# Mutating a nanobody against MntR

The starting design is a nanobody modelled with its binding loops against helices of MntR, a bacterial transcriptional regulator. Every structure and effect on binding described here is computed, not measured.

Target: MKIQKAAEDYLETMLMLKEEKGYIRSIDIAQHLGVTKPSVTYSTKRLRENGYITMDNDGLITLTETGMEIATRIYTRHKVLTDLFTKLGVPADIAREDACKVEHDLSPETFEAICEANKKF

Starting design: EVQLVESGGGVVQPGRSLRLSCAASGFTSGKLEMHWVRQAPGKGLEWIGNILLYGYTEYNPSLKSLVTISRDDSTNTLYLQMNSLRAEDTAIYYCARGFGFPGSGEVTPDDFDYWGKGTLVTVSS

In silico complex, binder last:
């Protein structure tokens, strides 16, 4: 099943928040993505209905295995690109920001070449 | 059913090398982020490193020069290579499934959704 870019951004944000805070909540997603709380509620409802996440009674989000597989693919691109840019001398915050701009647009062939180049640094 | 089974632990002399294995079943580990974690006697859980897709790895800075994580997708098995072992490397070593681990935070059991039962490594002369 092909997932929409917006849903991928939500899943990636969830991984980033888990790494940063140790938990995933809707308010933090809204702040990170710069979107309204109702938009987050709508998107998380769709993600739950499609089997990518679960949410407990306190509103804490957990990714399902299927959600994790999708998020991990995008998150790996983010990590590799951020690492490459940092090795090129880009300050950390700018490297992360630019990685986010690029990670969805690269062909698989270009990304694989980047991975190989990154290993040689 | 998701299962993680570590092996390769035992008693080893200081200065030697040891390779631990983690056999994964019930899921494809090559599609997910996997981790190695250890717990020395009387200590908390210490993150060793992870492996993402395409062989991308990250390591605890204090251990980076001593360890290497790899994965064989054909056998669904992770490896932890440890070199120049020291007495302080004595610990129970776990593999774990999960992602988003805080870089400088202490590991808690809830950070990962599945854990192996661990394999004991004792570094002793």
């Amino acid at each position: 099943m092909k997932i929409q870019k917006a849903a991928e951004d939500y899943l990636e944000t969830m991984l980033m928040l888990k790494e940063e805070k140790g938990y995933i909540r809707s308010i933090d997603i809204a702040q990170h993505l710069g979107v309204t709380k109702p938009s987050v509620t709508y998107s998380t409802k769709r993600l739950r209905e499609n089997g990518y996440i679960t949410m407990d009674n306190d509103g804490l989000i957990t990714l399902t295995e299927t959600g994790m597989e999708i998020a991990t693919r995008i998150y790996t691109r983010h990590k590799v690109l951020t690492d490459l840019f940092t090795k090129l001398g880009v300050p950390a915050d700018i490297a992360r920001e630019d990685a986010c701009k690029v990670e969805h647009d690269l062909s698989p062939e270009t990304f694989e070449a980047i991975c190989e180049a990154n290993k040689k640094f | 059913e998701v299962q993680l089974v570590e092996s390769g632990g035992g008693v080893v002399q200081p200065g030697r090398s040891l390779r631990l294995s983690c056999a994964a079943s019930g899921f494809t580990s090559g599609k997910l982020e996997m981790h190695w974690v250890r717990q020395a006697p009387g200590k908390g859980l210490e993150w060793i490193g992870n492996i993402l897709l395409y062989g991308y790895t990250e390591y605890n800075p204090s251990l980076k020069s001593l360890v290497t994580i790899s994965r064989d997708d054909s056998t669904n098995t992770l490896y932890l290579q440890m070199n120049s072992l020291r007495a302080e490397d004595t610990a129970i070593y776990y593999c774990a499934r999960g992602f988003g681990f805080p870089g400088s935070g202490e590991v808690t059991p809830d950070d990962f959704d599945y854990w192996g039962k661990g394999t004991l490594v004792t570094v002793s002369s």

Numbering is sequential along each chain, not by an antibody scheme. In CDR1, binder K31 and L32 rest on target E69. CDR2 spreads over target T72, T76, K79 and F111, while CDR3 reaches target L15, E19, E65 and M68. Each design is compared with the parent sequence, the best so far.

## L53H/Y54N/Y56M/F101Y

What happens when CDR2 becomes more polar and binder F101 gains a hydroxyl?

Result: Predicted affinity falls sharply, and no reliable pose emerges. Binder L53 had covered target T72, R73 and T76, Y54 target F111 and C115, and Y56 target K79, V80 and D83. Disrupted packing is a plausible cause.

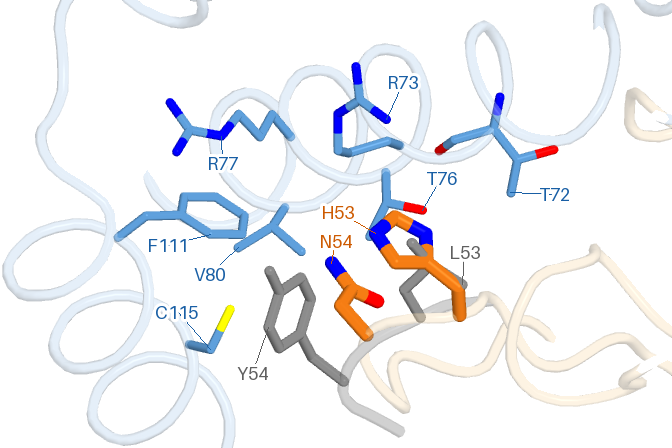
L53H and Y54N near target T72, T76, F111 and C115, with old side chains gray, new ones orange and target residues blue. Throughout, dashed lines are the polar contacts of just the one model drawn; the text counts only contacts that most of the models share.

## F27R/R97H/F99M/D113F

How does rearranging charges and aromatic rings across CDR1 and CDR3 fare?

Result: The predicted effect is strongly negative, leaving the placement uncertain. In the parent, binder R97 forms a salt bridge with target E65, and binder F99 lies against target L15, L63 and M68. Either substitution could matter.

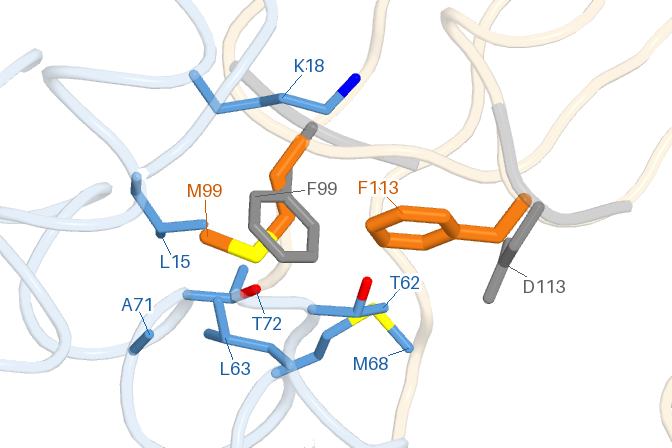
F99M and D113F near target L15, L63 and M68.

## R97H

What does the histidine do alone?

Result: It is predicted to be very damaging, again with no dependable pose. Shorter than arginine and mostly uncharged, histidine probably cannot sustain the salt bridge to target E65.

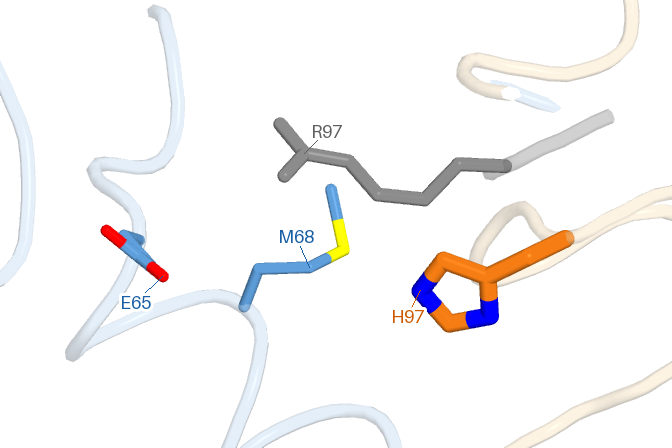
R97H beside target E65 and M68.

## P102K

Does a flexible lysine suit the place of a CDR3 proline?

Result: Predicted affinity rises, and P102K joins the parent sequence. Both residues lean on target E19, so the contacts say little, though a positive charge may suit this acidic neighbor.

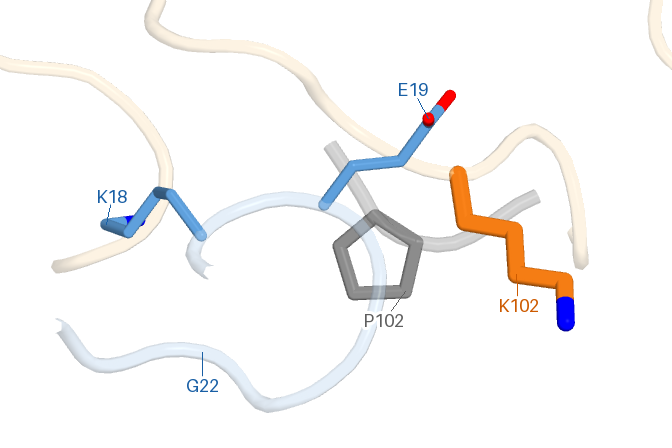
P102K near target K18, E19 and G22.

## G100R

What about another positive charge nearby?

Result: This design is predicted to bind more weakly. Binder G100 had a backbone hydrogen bond to the backbone of target E19, which arginine only grazes, and binder F99 leaves target K18. A long side chain may distort this version of the loop.

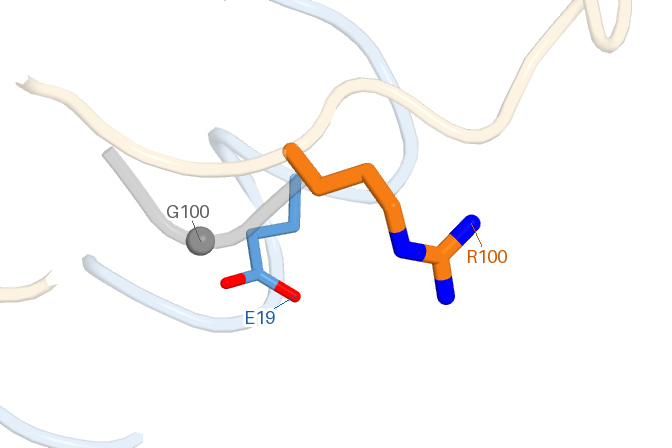
G100R beside target E19.

## G100K

Does lysine behave differently here?

Result: Predicted affinity falls steeply. The same backbone bond goes, and binder Y56 and E58 stop packing against target K79. New contacts, including a hydrogen bond from binder Y56 to target D83, suggest a shifted interface.

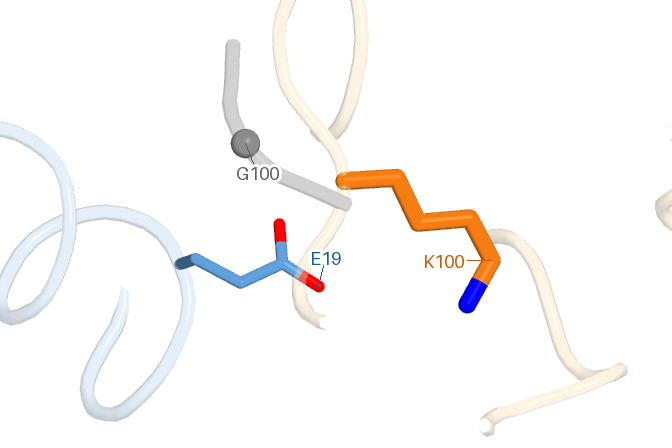
G100K beside target E19.

## L32S/R97H/G100Y/F101L

What if a small polar residue in CDR1 accompanies a reworked CDR3?

Result: The combination is predicted to be very harmful and cannot be placed reliably. It removes the leucine covering target M68 and E69, but R97H alone could account for the outcome.

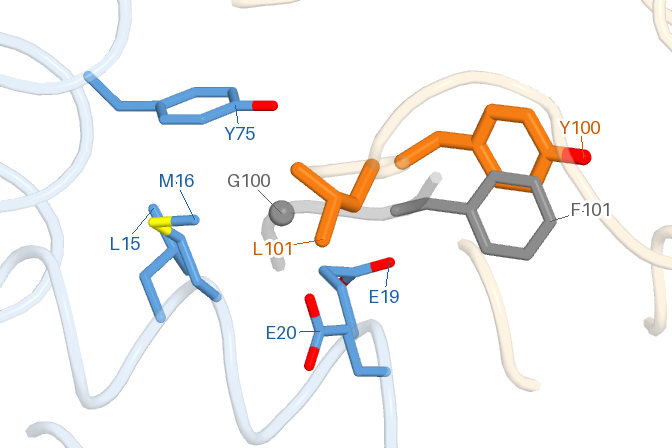
G100Y and F101L near target L15, M16, E19 and Y75.

## E33I

How does a branched hydrophobic residue compare with glutamate in CDR1?

Result: The design is predicted to bind more tightly and becomes the parent sequence. Glutamate hardly reached target T72, whereas isoleucine nestles against target L15, T72 and Y75, a patch that seems to prefer a nonpolar partner. Binder D110 gains a backbone hydrogen bond to target K18. The bond from binder G100 to target E19 disappears, so it is apparently dispensable.

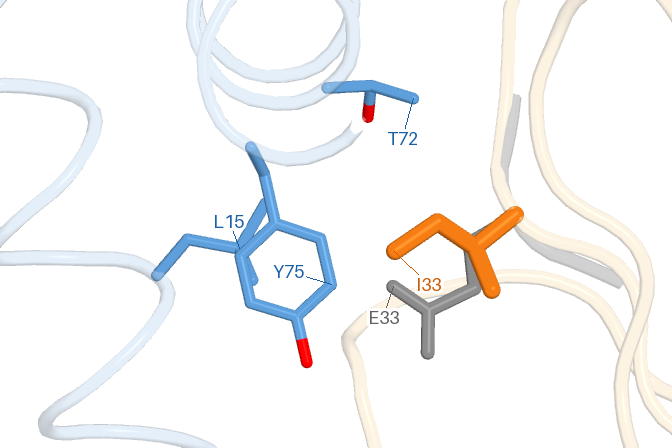
E33I near target L15, T72 and Y75.

## L32Q/L52T/F101H/K102N

What follows from polar substitutions in every loop?

Result: Predicted affinity falls a long way, with no trustworthy pose. Binder L32 had covered target M68 and E69, and L52 target Y75, T76 and K79. Losing these leucines may matter, but no mutation is isolated.

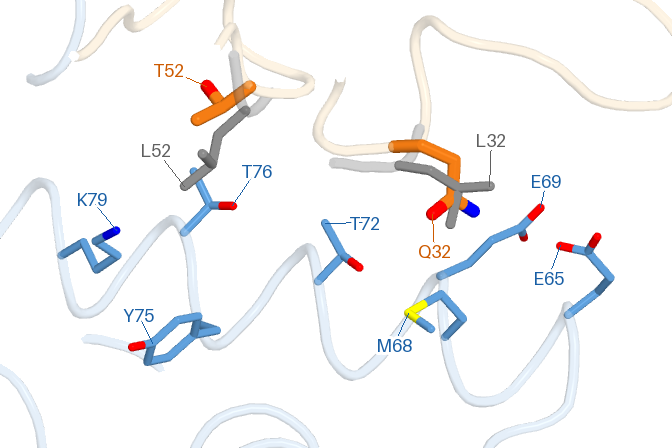
L32Q and L52T near target M68, E69, Y75 and T76.

## D113L

Does leucine suit a position that just brushes target M68?

Result: The predicted effect is negative. Leucine finds no lasting contact, and binder D110 loses its bond to target K18. The aspartate may help shape CDR3.

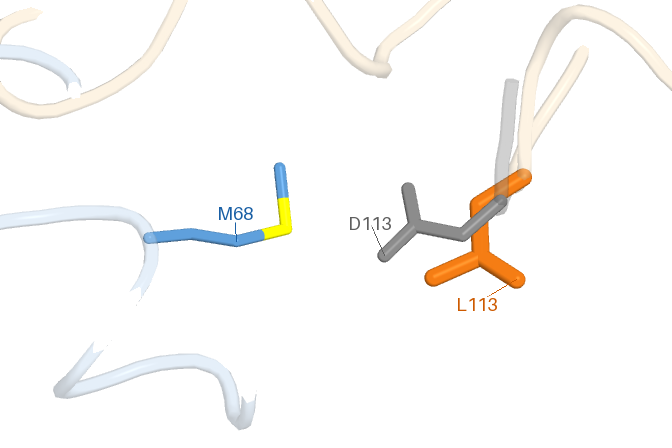
D113L near target M68.

## D110G

What happens when binder D110 itself becomes glycine?

Result: The mutation is predicted to be tolerated, with little change, and is not kept. The hydrogen bond to target K18 goes, as does the contact of binder I33 with target L15, so neither seems to contribute much.

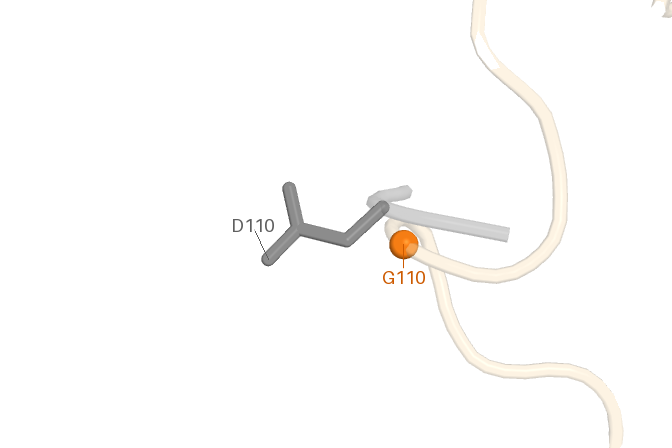
D110G, with no target residue close enough to be drawn.

## F99R

Can arginine stand in for this CDR3 phenylalanine?

Result: Predicted affinity falls. The ring lay against target K18, L63 and M68, while arginine merely skims K18. A positive charge probably sits poorly between a lysine and hydrophobic residues.

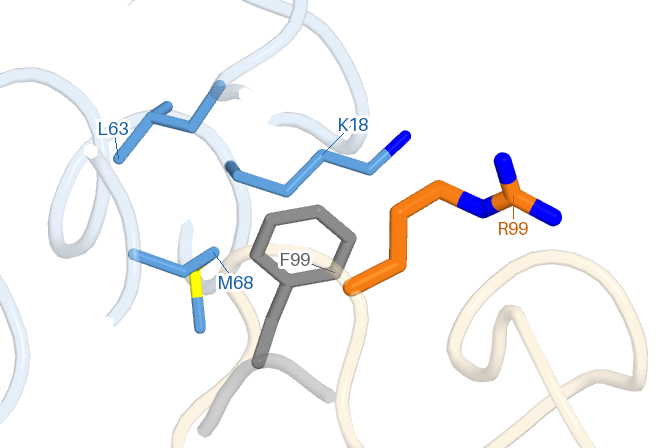
F99R near target K18, L63 and M68.

## L53H

How does this CDR2 histidine fare by itself?

Result: It is predicted to be harmful. Histidine keeps the contact with target T76 but gives up T72 and R73. A polar ring may fit this helix face less well than an aliphatic side chain.

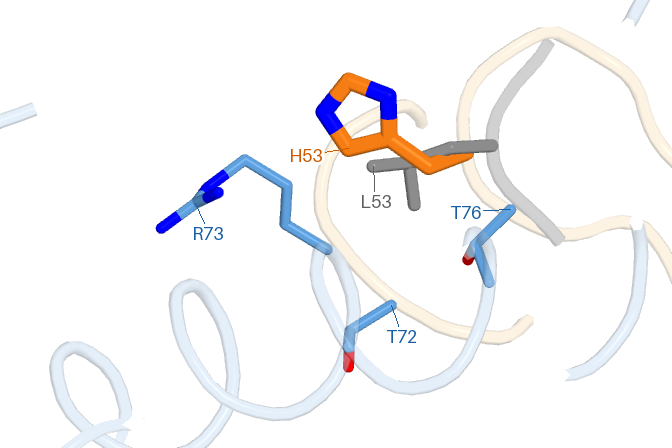
L53H near target T72, R73 and T76.

## I33M/Y54G/G100K/K102P

What if the CDR3 lysine moves, I33 becomes methionine and Y54 loses its side chain?

Result: The design is predicted to bind far more weakly. Binder M33 retains only target Y75, and G54 abandons target F111 and C115. Binder K100 and P102 make only glancing contacts. The lost packing probably contributes, though the blame cannot be divided.

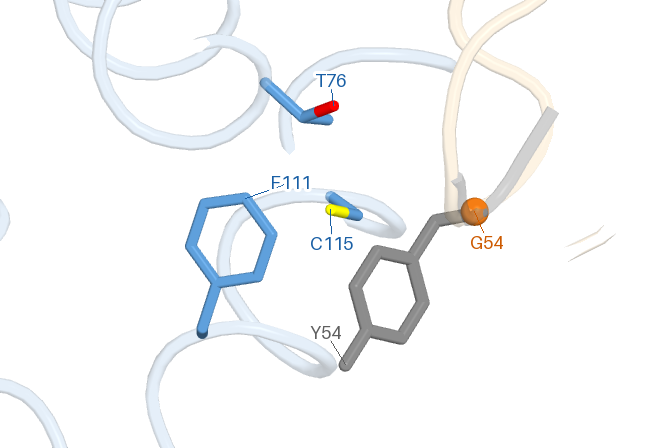
Y54G near target T76, F111 and C115.

## L32K

Is lysine a match for the target glutamates beside CDR1?

Result: The predicted effect is negative. Lysine forms a salt bridge with target E65 but gives up leucine's packing on target M68 and E69, and binder K31 also leaves E69. The exposed ion pair seems worth less than the packing it replaces.

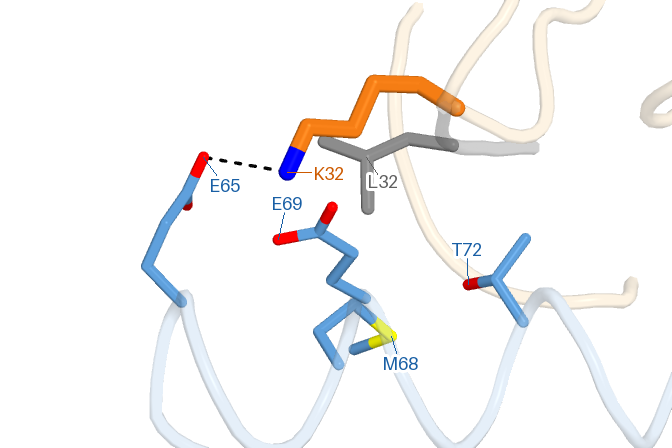
L32K near target E65, M68 and E69.

## L53P/F99L/G100K/F101P

What do prolines in CDR2 and CDR3 do alongside a leucine and a lysine?

Result: The set is predicted to be advantageous and enters the parent sequence. Binder P53 holds target T72 and T76. L99 keeps target K18 and trades L63 and M68 for L15 and E19, while binder K102 gains a backbone-to-backbone hydrogen bond with target E19.

Binder K100 and P101 scarcely meet the target. G100K was predicted to be very harmful alone, so its new surroundings may accommodate it, but no single mutation can take the credit.

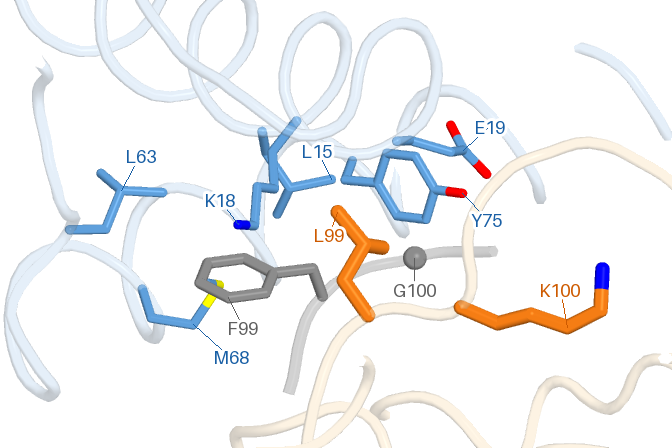
F99L and G100K near target L15, K18, E19 and M68.

## Y54T

Can threonine, another hydroxyl-bearing residue, replace this tyrosine?

Result: Predicted affinity falls sharply. Threonine still reaches target F111 and C115, and exchanges E112 for T76. That hardly explains so large a drop, though the broad ring may cover the patch more fully.

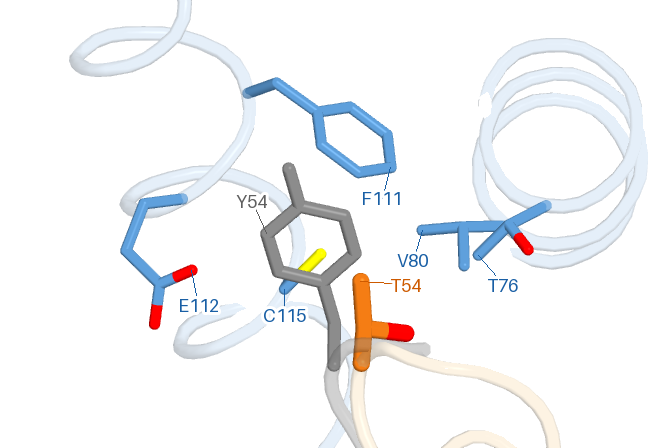
Y54T near target T76, F111, E112 and C115.

## Y54N/Y56F/L99D/K102E

What comes of replacing the tyrosines at 54 and 56 while making CDR3 more acidic?

Result: The mutations are predicted to be severely damaging, and the pose becomes uncertain. Binder L99 and K102 both touched target E19, which could repel their acidic replacements. Removing the ring beside target F111 may add to the cost.

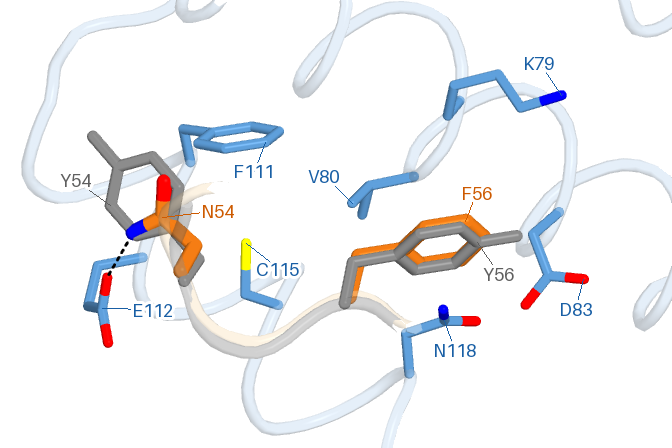
Y54N and Y56F near target K79, V80, F111 and C115.

## What the predictions favor

The best design carries E33I/L53P/F99L/G100K/F101P/P102K and is predicted to bind far more tightly than the start, with a confidently modelled interface.

Final design: EVQLVESGGGVVQPGRSLRLSCAASGFTSGKLIMHWVRQAPGKGLEWIGNILPYGYTEYNPSLKSLVTISRDDSTNTLYLQMNSLRAEDTAIYYCARGLKPKGSGEVTPDDFDYWGKGTLVTVSS

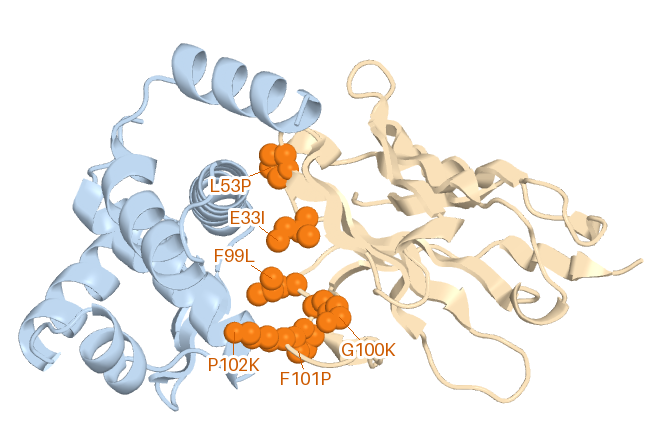
The final complex, with the target pale blue, the binder pale orange and side chains that differ from the start as orange spheres.

The clearest predicted preferences are for binder R97, paired with target E65, and the large ring of binder Y54 over target F111 and C115. The predictions also favor nonpolar binder side chains: L32 on target M68 and E69, I33 on target T72 and Y75, proline or leucine at 53 on target T72 and T76, and leucine or phenylalanine at 99 near target L15 and K18. Lysine is favored over proline at binder 102, beside target E19.

Binder L52 and Y56 add packing along target Y75 to V80, and binder E58 pairs with target K79, although none is tested alone.

The predictions argue against shrinking binder Y54, removing the charge of R97, or exchanging nonpolar packing at 32, 53 or 99 for polar or charged groups. They also disfavor a long basic residue at binder 100 as a lone mutation, accepting lysine there only within a reworked loop.